The target is L-dopachrome isomerase from Alphaproteobacteria.

Target sequence: MPYLTVYTNVEAEDMTRLSELAAELTAKVLHKPVSYVVTNFIYNEAMAFGGKAQNKGALVELKSIGLGDKDKFVAEITAFLSEKLQISNTQNIAIALTDAPAPYTACAGRTFG

Starting antibody Fv, numbered sequentially along its heavy (H:) and light (L:) chains: VH: QVQLVQSGAEVKKPGSSVKVSCKSSGGSIDRFEVSWVRQAPGQGLDWMGGINEMMGYSAYAQKFQGRVTISADIFSNTAYMELNSLTSEDTAVYFCAREPDLAIPVPLDVWGQGTTVTVSS VL: QSALTQPPAVSGTPGQRVTISCSGSDSIDGDIVFNWYQQFPGTAPKLLIYSNNKRPSVVPDRFSGSKSGTSASLAISGLQSEDEAEYYCAAMDYLLDAWVFGGGTQLTVL

This is the structural model for those sequences.
Amino acid sequence: MPYLTVYTNVEAEDMTRLSELAAELTAKVLHKPVSYVVTNFIYNEAMAFGGKAQNKGALVELKSIGLGDKDKFVAEITAFLSEKLQISNTQNIAIALTDAPAPYTACAGRTFG
Amino acid sequence: QVQLVQSGAEVKKPGSSVKVSCKSSGGSIDRFEVSWVRQAPGQGLDWMGGINEMMGYSAYAQKFQGRVTISADIFSNTAYMELNSLTSEDTAVYFCAREPDLAIPVPLDVWGQGTTVTVSS
Amino acid sequence: QSALTQPPAVSGTPGQRVTISCSGSDSIDGDIVFNWYQQFPGTAPKLLIYSNNKRPSVVPDRFSGSKSGTSASLAISGLQSEDEAEYYCAAMDYLLDAWVFGGGTQLTVL
Repeated sequence: MPYLTVYTNVEAEDMTRLSELAAELTAKVLHKPVSYVVTNFIYNEAMAFGGKAQNKGALVELKSIGLGDKDKFVAEITAFLSEKLQISNTQNIAIALTDAPAPYTACAGRTFG
Repeated sequence: QVQLVQSGAEVKKPGSSVKVSCKSSGGSIDRFEVSWVRQAPGQGLDWMGGINEMMGYSAYAQKFQGRVTISADIFSNTAYMELNSLTSEDTAVYFCAREPDLAIPVPLDVWGQGTTVTVSS
Repeated sequence: QSALTQPPAVSGTPGQRVTISCSGSDSIDGDIVFNWYQQFPGTAPKLLIYSNNKRPSVVPDRFSGSKSGTSASLAISGLQSEDEAEYYCAAMDYLLDAWVFGGGTQLTVL
């Protein structure tokens, strides 16, 4: 189960569509059915990048049982967010990846392990 | 190791329904996905659909949408495939198969022995 | 259809190396992961290769898989008469949650 959260100080016109597109990207790169992917986009004006709140950016957190080709995911999510959120300085797209143990990951009221 | 054992051969008339069972031993059916794949005489493999019992989720190939129902019963550790409105084109061997791990992309690695369904008037 | 195209037949003689191709349609993403199955008449398919090039321990090492973009190849070295079977490539369509099988390739050992 890949769980993707994107925090951004960029106010996008259609966060719901972005969350769906990000789920498709995640499914393709992690090689998991899109139905297994949970995505969450959160607008938050109170974010600072390089220590400055005027800088537009995103904080990305992916927790997944297996990360697949993690370097490919990082490259593709960065390009996606740079394009869709108009973040030209990709230093302001910060990504944290967590390879989650199956016993500590759950859905439908049950753990996977 | 997980083994999948299917119900016996069926002979059906056009317009009727068939329900094939797939019993798992050596592993709980709510810990892996079960897919159904059929093969008409002299033809290739044709994925029909699958079930993830843990997530309460089923997927169906567009070709079979509306005619097929895939289900599972955790108490009997058995998956089922029901195909309605049968025609002679549904004459085939029907296989169940598992995806062993929800964590990583893994293949259909364990297959049932197959169930021959013959549809004739 | 997200089609996987295989040649309908391939032949070889004992001891030869033969390859079976599997080509994805133009709509196939380069991230595709290929699996291969072997099927003898009257039996269930058997997993032969997974994750493009990985082999289950029970499968002899003369079977190998490879991937180049949206295409895959199954190679059989040291061909034996017992290798005469139908071979299928397969992939998951992650957006449709659907398995896709190639049309199959009949290998004949002459």

All structures here are predicted, and every outcome is computed from the modelled interface rather than measured.

## Variant 1: CDR-L3

The change L:p.Asp97Glu is predicted to improve binding. The aspartate lies against target Pro33 and hydrogen-bonds to target Ser35. Glutamate keeps these contacts, rests against Ser35 and also bonds to the target backbone at Val34 and Ser35. Its extra methylene probably brings the same charge within reach of the main chain. This variant becomes the parent sequence, the design on which further changes are made and judged.

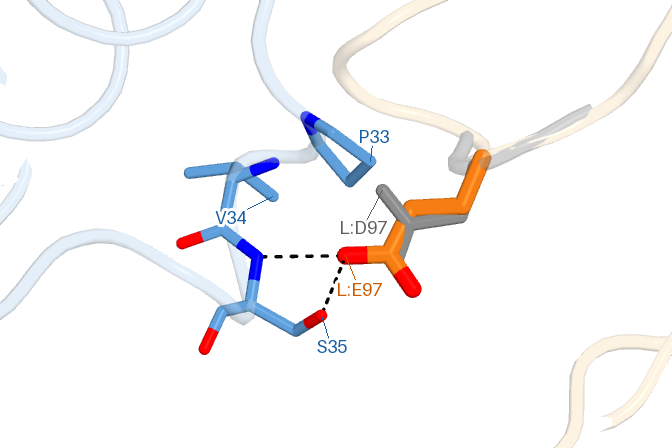
L:p.Asp97Glu, with the old side chain in gray, the new in orange, and target Pro33, Val34 and Ser35 in blue. The close-ups each come from a single predicted structure, whose polar contacts are dashed; the discussion ignores those that don't recur across predictions.

## Variant 2: CDR-H3 and CDR-L1

H:p.Leu102Phe/L:p.Val33Ala scores about level with the parent sequence, which is retained. H:Phe102 adds target Tyr36 to the leucine's contact with target Phe112, and L:Ala33 still reaches target His31. However, L:Tyr94 leaves target Pro33, and L:Glu97 loses its bond to the target's Val34 backbone. These shifts may cancel out.

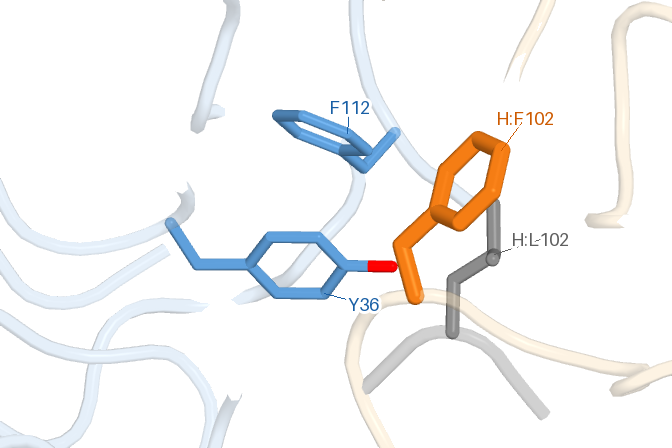
H:p.Leu102Phe beside target Tyr36 and Phe112.

## Variant 3: CDR-H1, CDR-H2 and CDR-L3

H:p.Arg31Lys/H:p.Met55Leu/L:p.Met92Phe brings a large predicted loss and is dropped. H:Arg31 hydrogen-bonds to the backbone of target Thr111, whereas lysine only grazes that region. H:Leu55 keeps target Met1 and Tyr36 and adds Cys107 and Phe112. L:Phe92, replacing a residue with no stable target contact, meets target Pro33 as L:Tyr94 loses it. The added packing may fail to offset the lost contacts, but no single change can be blamed.

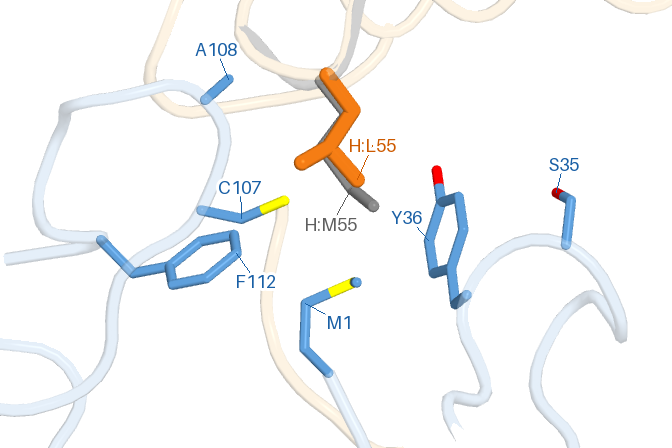
H:p.Met55Leu among target Met1, Tyr36, Cys107 and Phe112.

## Variant 4: CDR-H1, CDR-H3 and CDR-L3

H:p.Arg31Tyr/H:p.Leu102Phe/L:p.Leu95Pro scores far below the parent sequence and is discarded. The original residues engage the target at Thr111, at Phe112, and at Glu24, Lys28 and Val34, respectively. The variant cannot be placed reliably on the target, so its contacts are unknown. Proline could distort CDR-L3, or tyrosine could forfeit the bond to Thr111, but both explanations are conjecture.

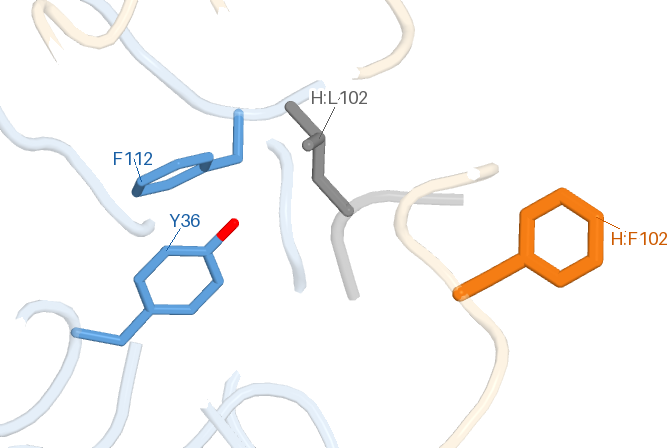
H:p.Leu102Phe, superimposed on the parent sequence's pose, with target Tyr36 and Phe112.

## Variant 5: CDR-H2 and CDR-L3

H:p.Met54Leu/L:p.Leu95Asp/L:p.Glu97Val is expected to reduce affinity sharply, and the parent sequence stands. No dependable binding geometry emerges, leaving the fate of H:Met54's contacts with target Arg110 and Phe112 unknown. Valine's side chain cannot make the hydrogen bonds of L:Glu97, and L:Asp95 would put a negative charge where leucine meets target Glu24. Either could contribute.

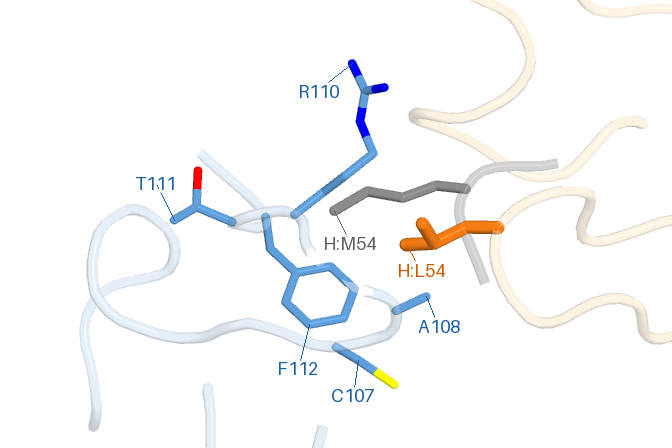
H:p.Met54Leu near target Cys107, Arg110 and Phe112.

## Variant 6: CDR-H1 and CDR-H3

H:p.Arg31Lys/H:p.Pro100Gly/H:p.Pro107Lys outperforms the parent sequence in silico and replaces it. Unlike in variant 3, H:Lys31 preserves the bond to the backbone of target Thr111. Neither the prolines nor their replacements contact the target consistently, yet their neighbours shift. H:Leu102 gains target Ile65, and H:Pro105 gains target Lys32 and Tyr36, suggesting that CDR-H3 settles differently. This apparently outweighs the loss of hydrogen bonds from H:Ala103 to target Lys32 and from L:Glu97 to target Val34, and of L:Tyr94's contact with target Pro33.

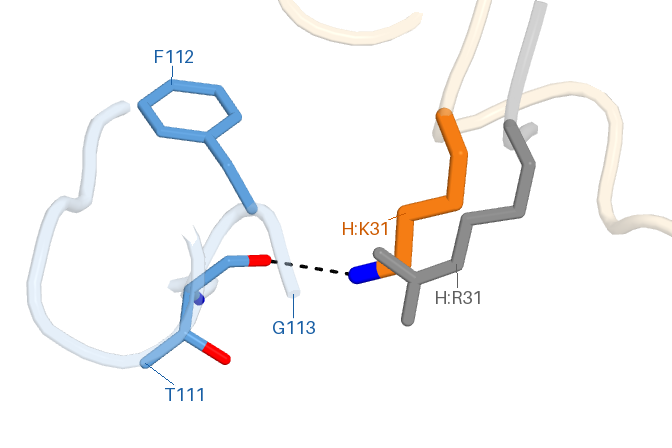
H:p.Arg31Lys with target Thr111, Phe112 and Gly113.

## Variant 7: CDR-H1 and CDR-H2

H:p.Glu33Met/H:p.Ser58Thr yields a predicted gain, and both changes are carried forward. H:Glu33 hydrogen-bonds to target Tyr36, which the methionine merely brushes, but H:Glu99 takes over as the bonding partner. H:Met55 also gains contact with Tyr36, and H:Met54 with target Cys107. Position H:58 has no lasting target contact in either form. Tyr36 may prefer a single acidic partner in nonpolar surroundings, although the two changes are not tested separately.

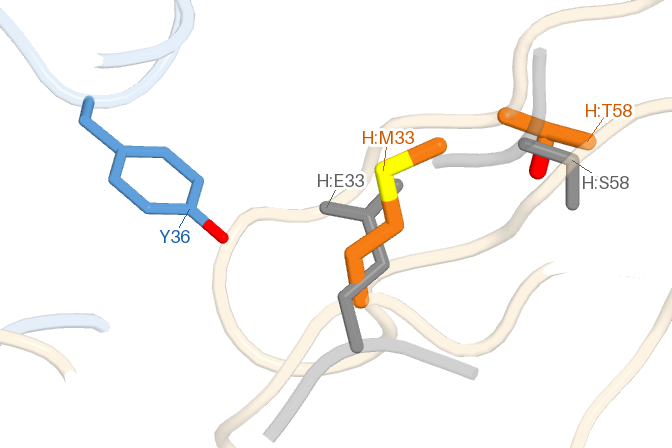
H:p.Glu33Met/H:p.Ser58Thr with target Tyr36.

## Variant 8: CDR-H2 and CDR-L1

H:p.Asn52Met/H:p.Tyr57Val/L:p.Val33Leu is expected to enhance affinity and becomes the parent sequence. H:Met52 trades the asparagine's hydrogen bond with target Tyr36 for packing against it. H:Val57 and L:Leu33 maintain their predecessors' contacts with target Ser35 and His31, respectively. H:Met33 now settles against target Pro33 and Tyr36, and H:Pro105 also reaches Pro33. A more complete hydrophobic enclosure of these rings plausibly compensates for a salt bridge lost between H:Glu53 and target Arg110.

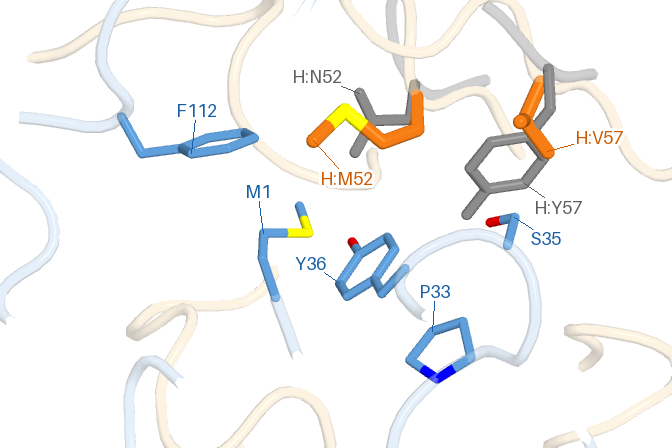
H:p.Asn52Met/H:p.Tyr57Val near target Pro33, Ser35 and Tyr36.

## Variant 9: CDR-L3

L:p.Glu97Tyr is predicted to impair binding and is not kept. Tyrosine still touches target Pro33 but loses the glutamate's packing and hydrogen bonds at Val34 and Ser35. H:Met33 also parts from target Pro33 and Tyr36. The bulky ring seems ill suited to this polar site, and new contacts elsewhere with target His31 and Phe112 do not make up the difference.

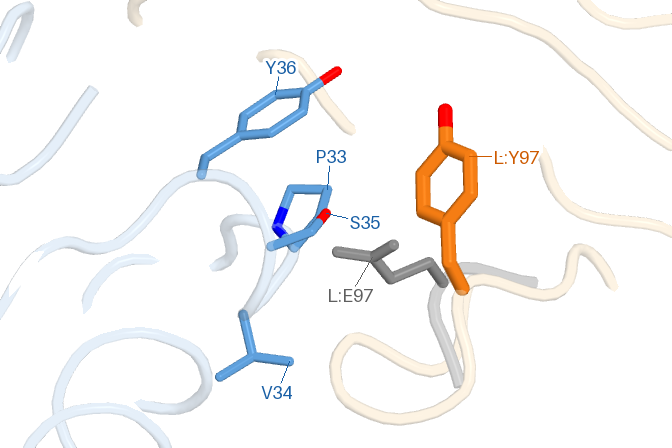
L:p.Glu97Tyr alongside target Pro33, Val34, Ser35 and Tyr36.

## Variant 10: CDR-H2

With H:p.Met52Phe, predicted binding is essentially unchanged, so methionine stays. Phenylalanine holds the contact with target Tyr36 and extends to target Met1 and Phe112. The site evidently accepts either large nonpolar side chain, but the contacts do not explain why wider coverage brings no benefit.

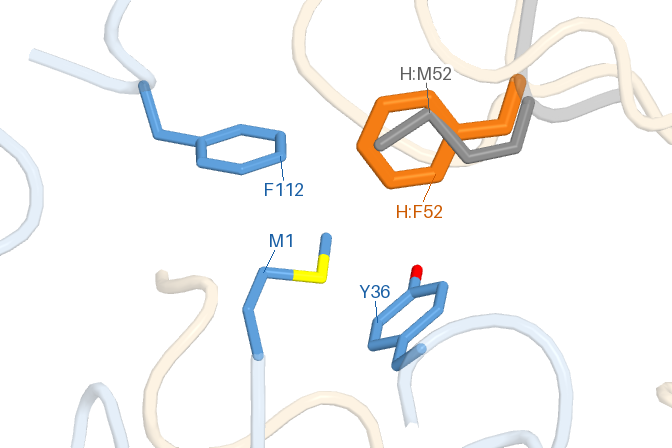
H:p.Met52Phe among target Met1, Tyr36 and Phe112.

## Variant 11: CDR-H2

H:p.Met55Leu performs much like the parent sequence in silico and is not adopted. Methionine here touches target Cys107, and leucine adds target Met1 and Tyr36. Because H:Met33 loses Tyr36 at the same time, packing may simply be redistributed. The result suggests that this change is not the main cause of the predicted loss in variant 3, although the background differs.

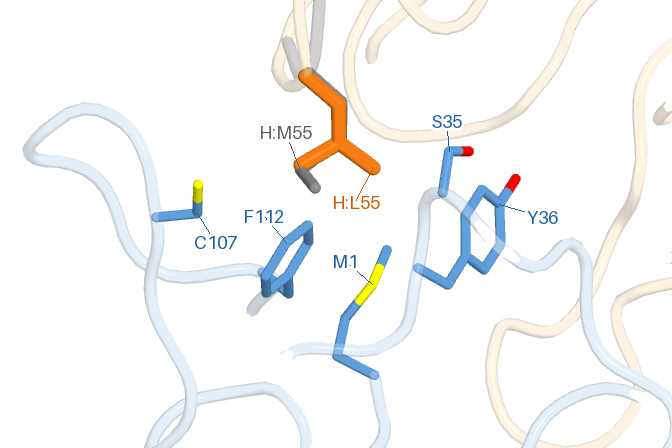
H:p.Met55Leu with target Met1, Tyr36 and Cys107.

## Variant 12: CDR-H3 and CDR-L3

H:p.Val106Gly/L:p.Glu97Asp/L:p.Ala98Ile underperforms greatly in silico and is set aside. The shorter L:Asp97 retains only its hydrogen bonding to target Ser35, without the backbone bonds or packing. H:Gly106 gives up a marginal contact with target His31, while position L:98 remains without a regular target partner. Target Tyr36 also loses H:Met33 and its bond to H:Glu99. Variant 1 implicates the return to aspartate, but the other changes may add to the loss.

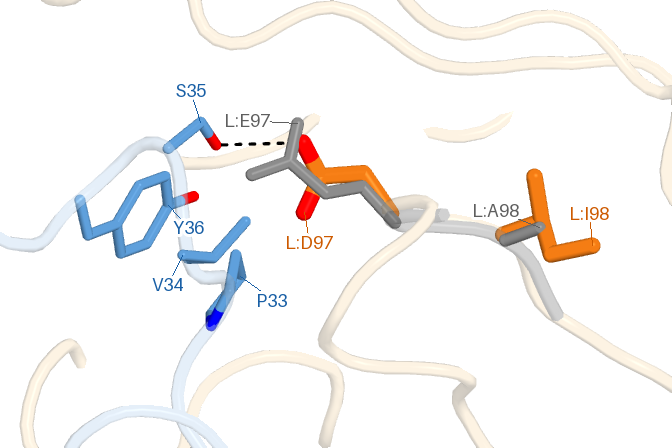
L:p.Glu97Asp/L:p.Ala98Ile near target Pro33, Val34, Ser35 and Tyr36.

## Variant 13: CDR-H1, CDR-H3 and CDR-L3

H:p.Met33Leu/H:p.Val106Ala/L:p.Glu97Gln scores below the parent sequence, which remains in place. H:Leu33 loses target Pro33 and scarcely reaches Tyr36, and H:Ala106 skims target His31 as valine does. L:Gln97 keeps the hydrogen bonds to target Ser35 but loses Val34, while L:Tyr94 no longer bonds to target His31. Leucine's shorter reach and the exchange of a carboxylate for an amide are both plausible causes.

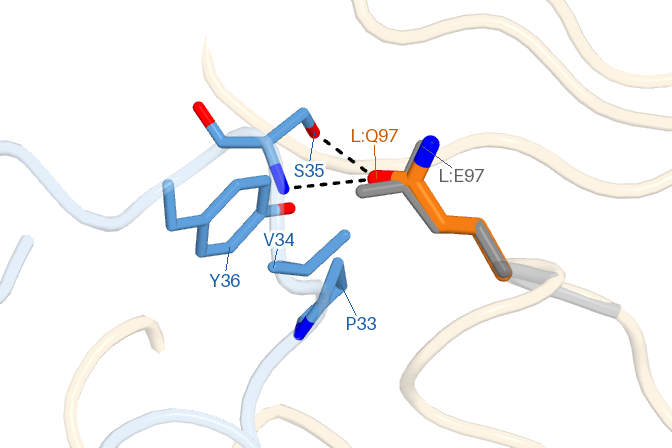
L:p.Glu97Gln beside target Pro33, Val34, Ser35 and Tyr36.

## Variant 14: CDR-H1

For H:p.Lys31Gln, the result is a predicted loss, and lysine is retained. In the parent sequence, lysine bonds to the target backbone at Thr111 and Gly113 and lies along Phe112. Glutamine keeps only Thr111, and H:Met33 loses target Pro33 and Tyr36. Lysine's length and positive charge probably suit the target's C-terminal end better.

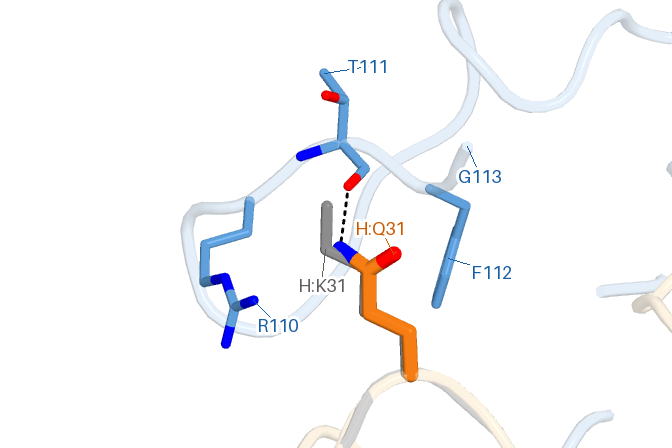
H:p.Lys31Gln with target Thr111, Phe112 and Gly113.

## The resulting design

The best design is variant 8, which inherits the changes of variants 1, 6 and 7. It scores far above the starting Fv, and its interface is predicted with confidence.

Final sequence: VH: QVQLVQSGAEVKKPGSSVKVSCKSSGGSIDKFMVSWVRQAPGQGLDWMGGIMEMMGVTAYAQKFQGRVTISADIFSNTAYMELNSLTSEDTAVYFCAREGDLAIPVKLDVWGQGTTVTVSS VL: QSALTQPPAVSGTPGQRVTISCSGSDSIDGDILFNWYQQFPGTAPKLLIYSNNKRPSVVPDRFSGSKSGTSASLAISGLQSEDEAEYYCAAMDYLLEAWVFGGGTQLTVL

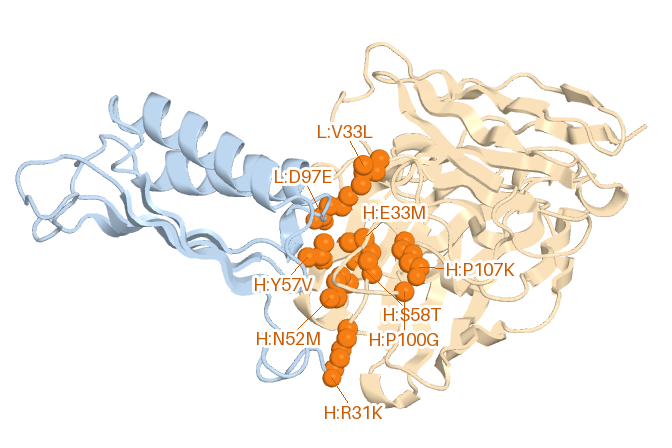
The final complex, with the target in pale blue, the binder in pale orange and side chains differing from the start as orange spheres.

The predictions favor a binder that combines nonpolar packing with long polar side chains able to reach the target backbone. Single changes give the clearest support to glutamate at L:97, facing target Val34 and Ser35, and to lysine over glutamine at H:31, facing target Thr111 to Gly113. Combined changes favor surrounding target Pro33 and Tyr36 with H:Met33, H:Pro105 and methionine at H:52, where phenylalanine serves about as well, while H:Glu99 supplies the hydrogen bond. H:Gly100 and H:Lys107 may help indirectly through loop shape.

Around this core, the modelled interface uses hydrophobic H:Met54 and H:Leu102 against target Phe112, and L:Tyr94 and L:Leu95 along the target from Glu24 to Val34. The acidic H:Asp30, L:Asp29 and L:Asp31, none of them varied, pair with target Arg110, Lys28 and Lys72, respectively.

The predictions disfavor a shorter or aromatic side chain at L:97 and, less certainly, glutamine or valine there, leucine at H:33, and proline or aspartate at L:95. Extra hydrophobic contact alone brings no predicted gain at H:52 or H:55, and appears to be a poor exchange for hydrogen bonds to the target backbone.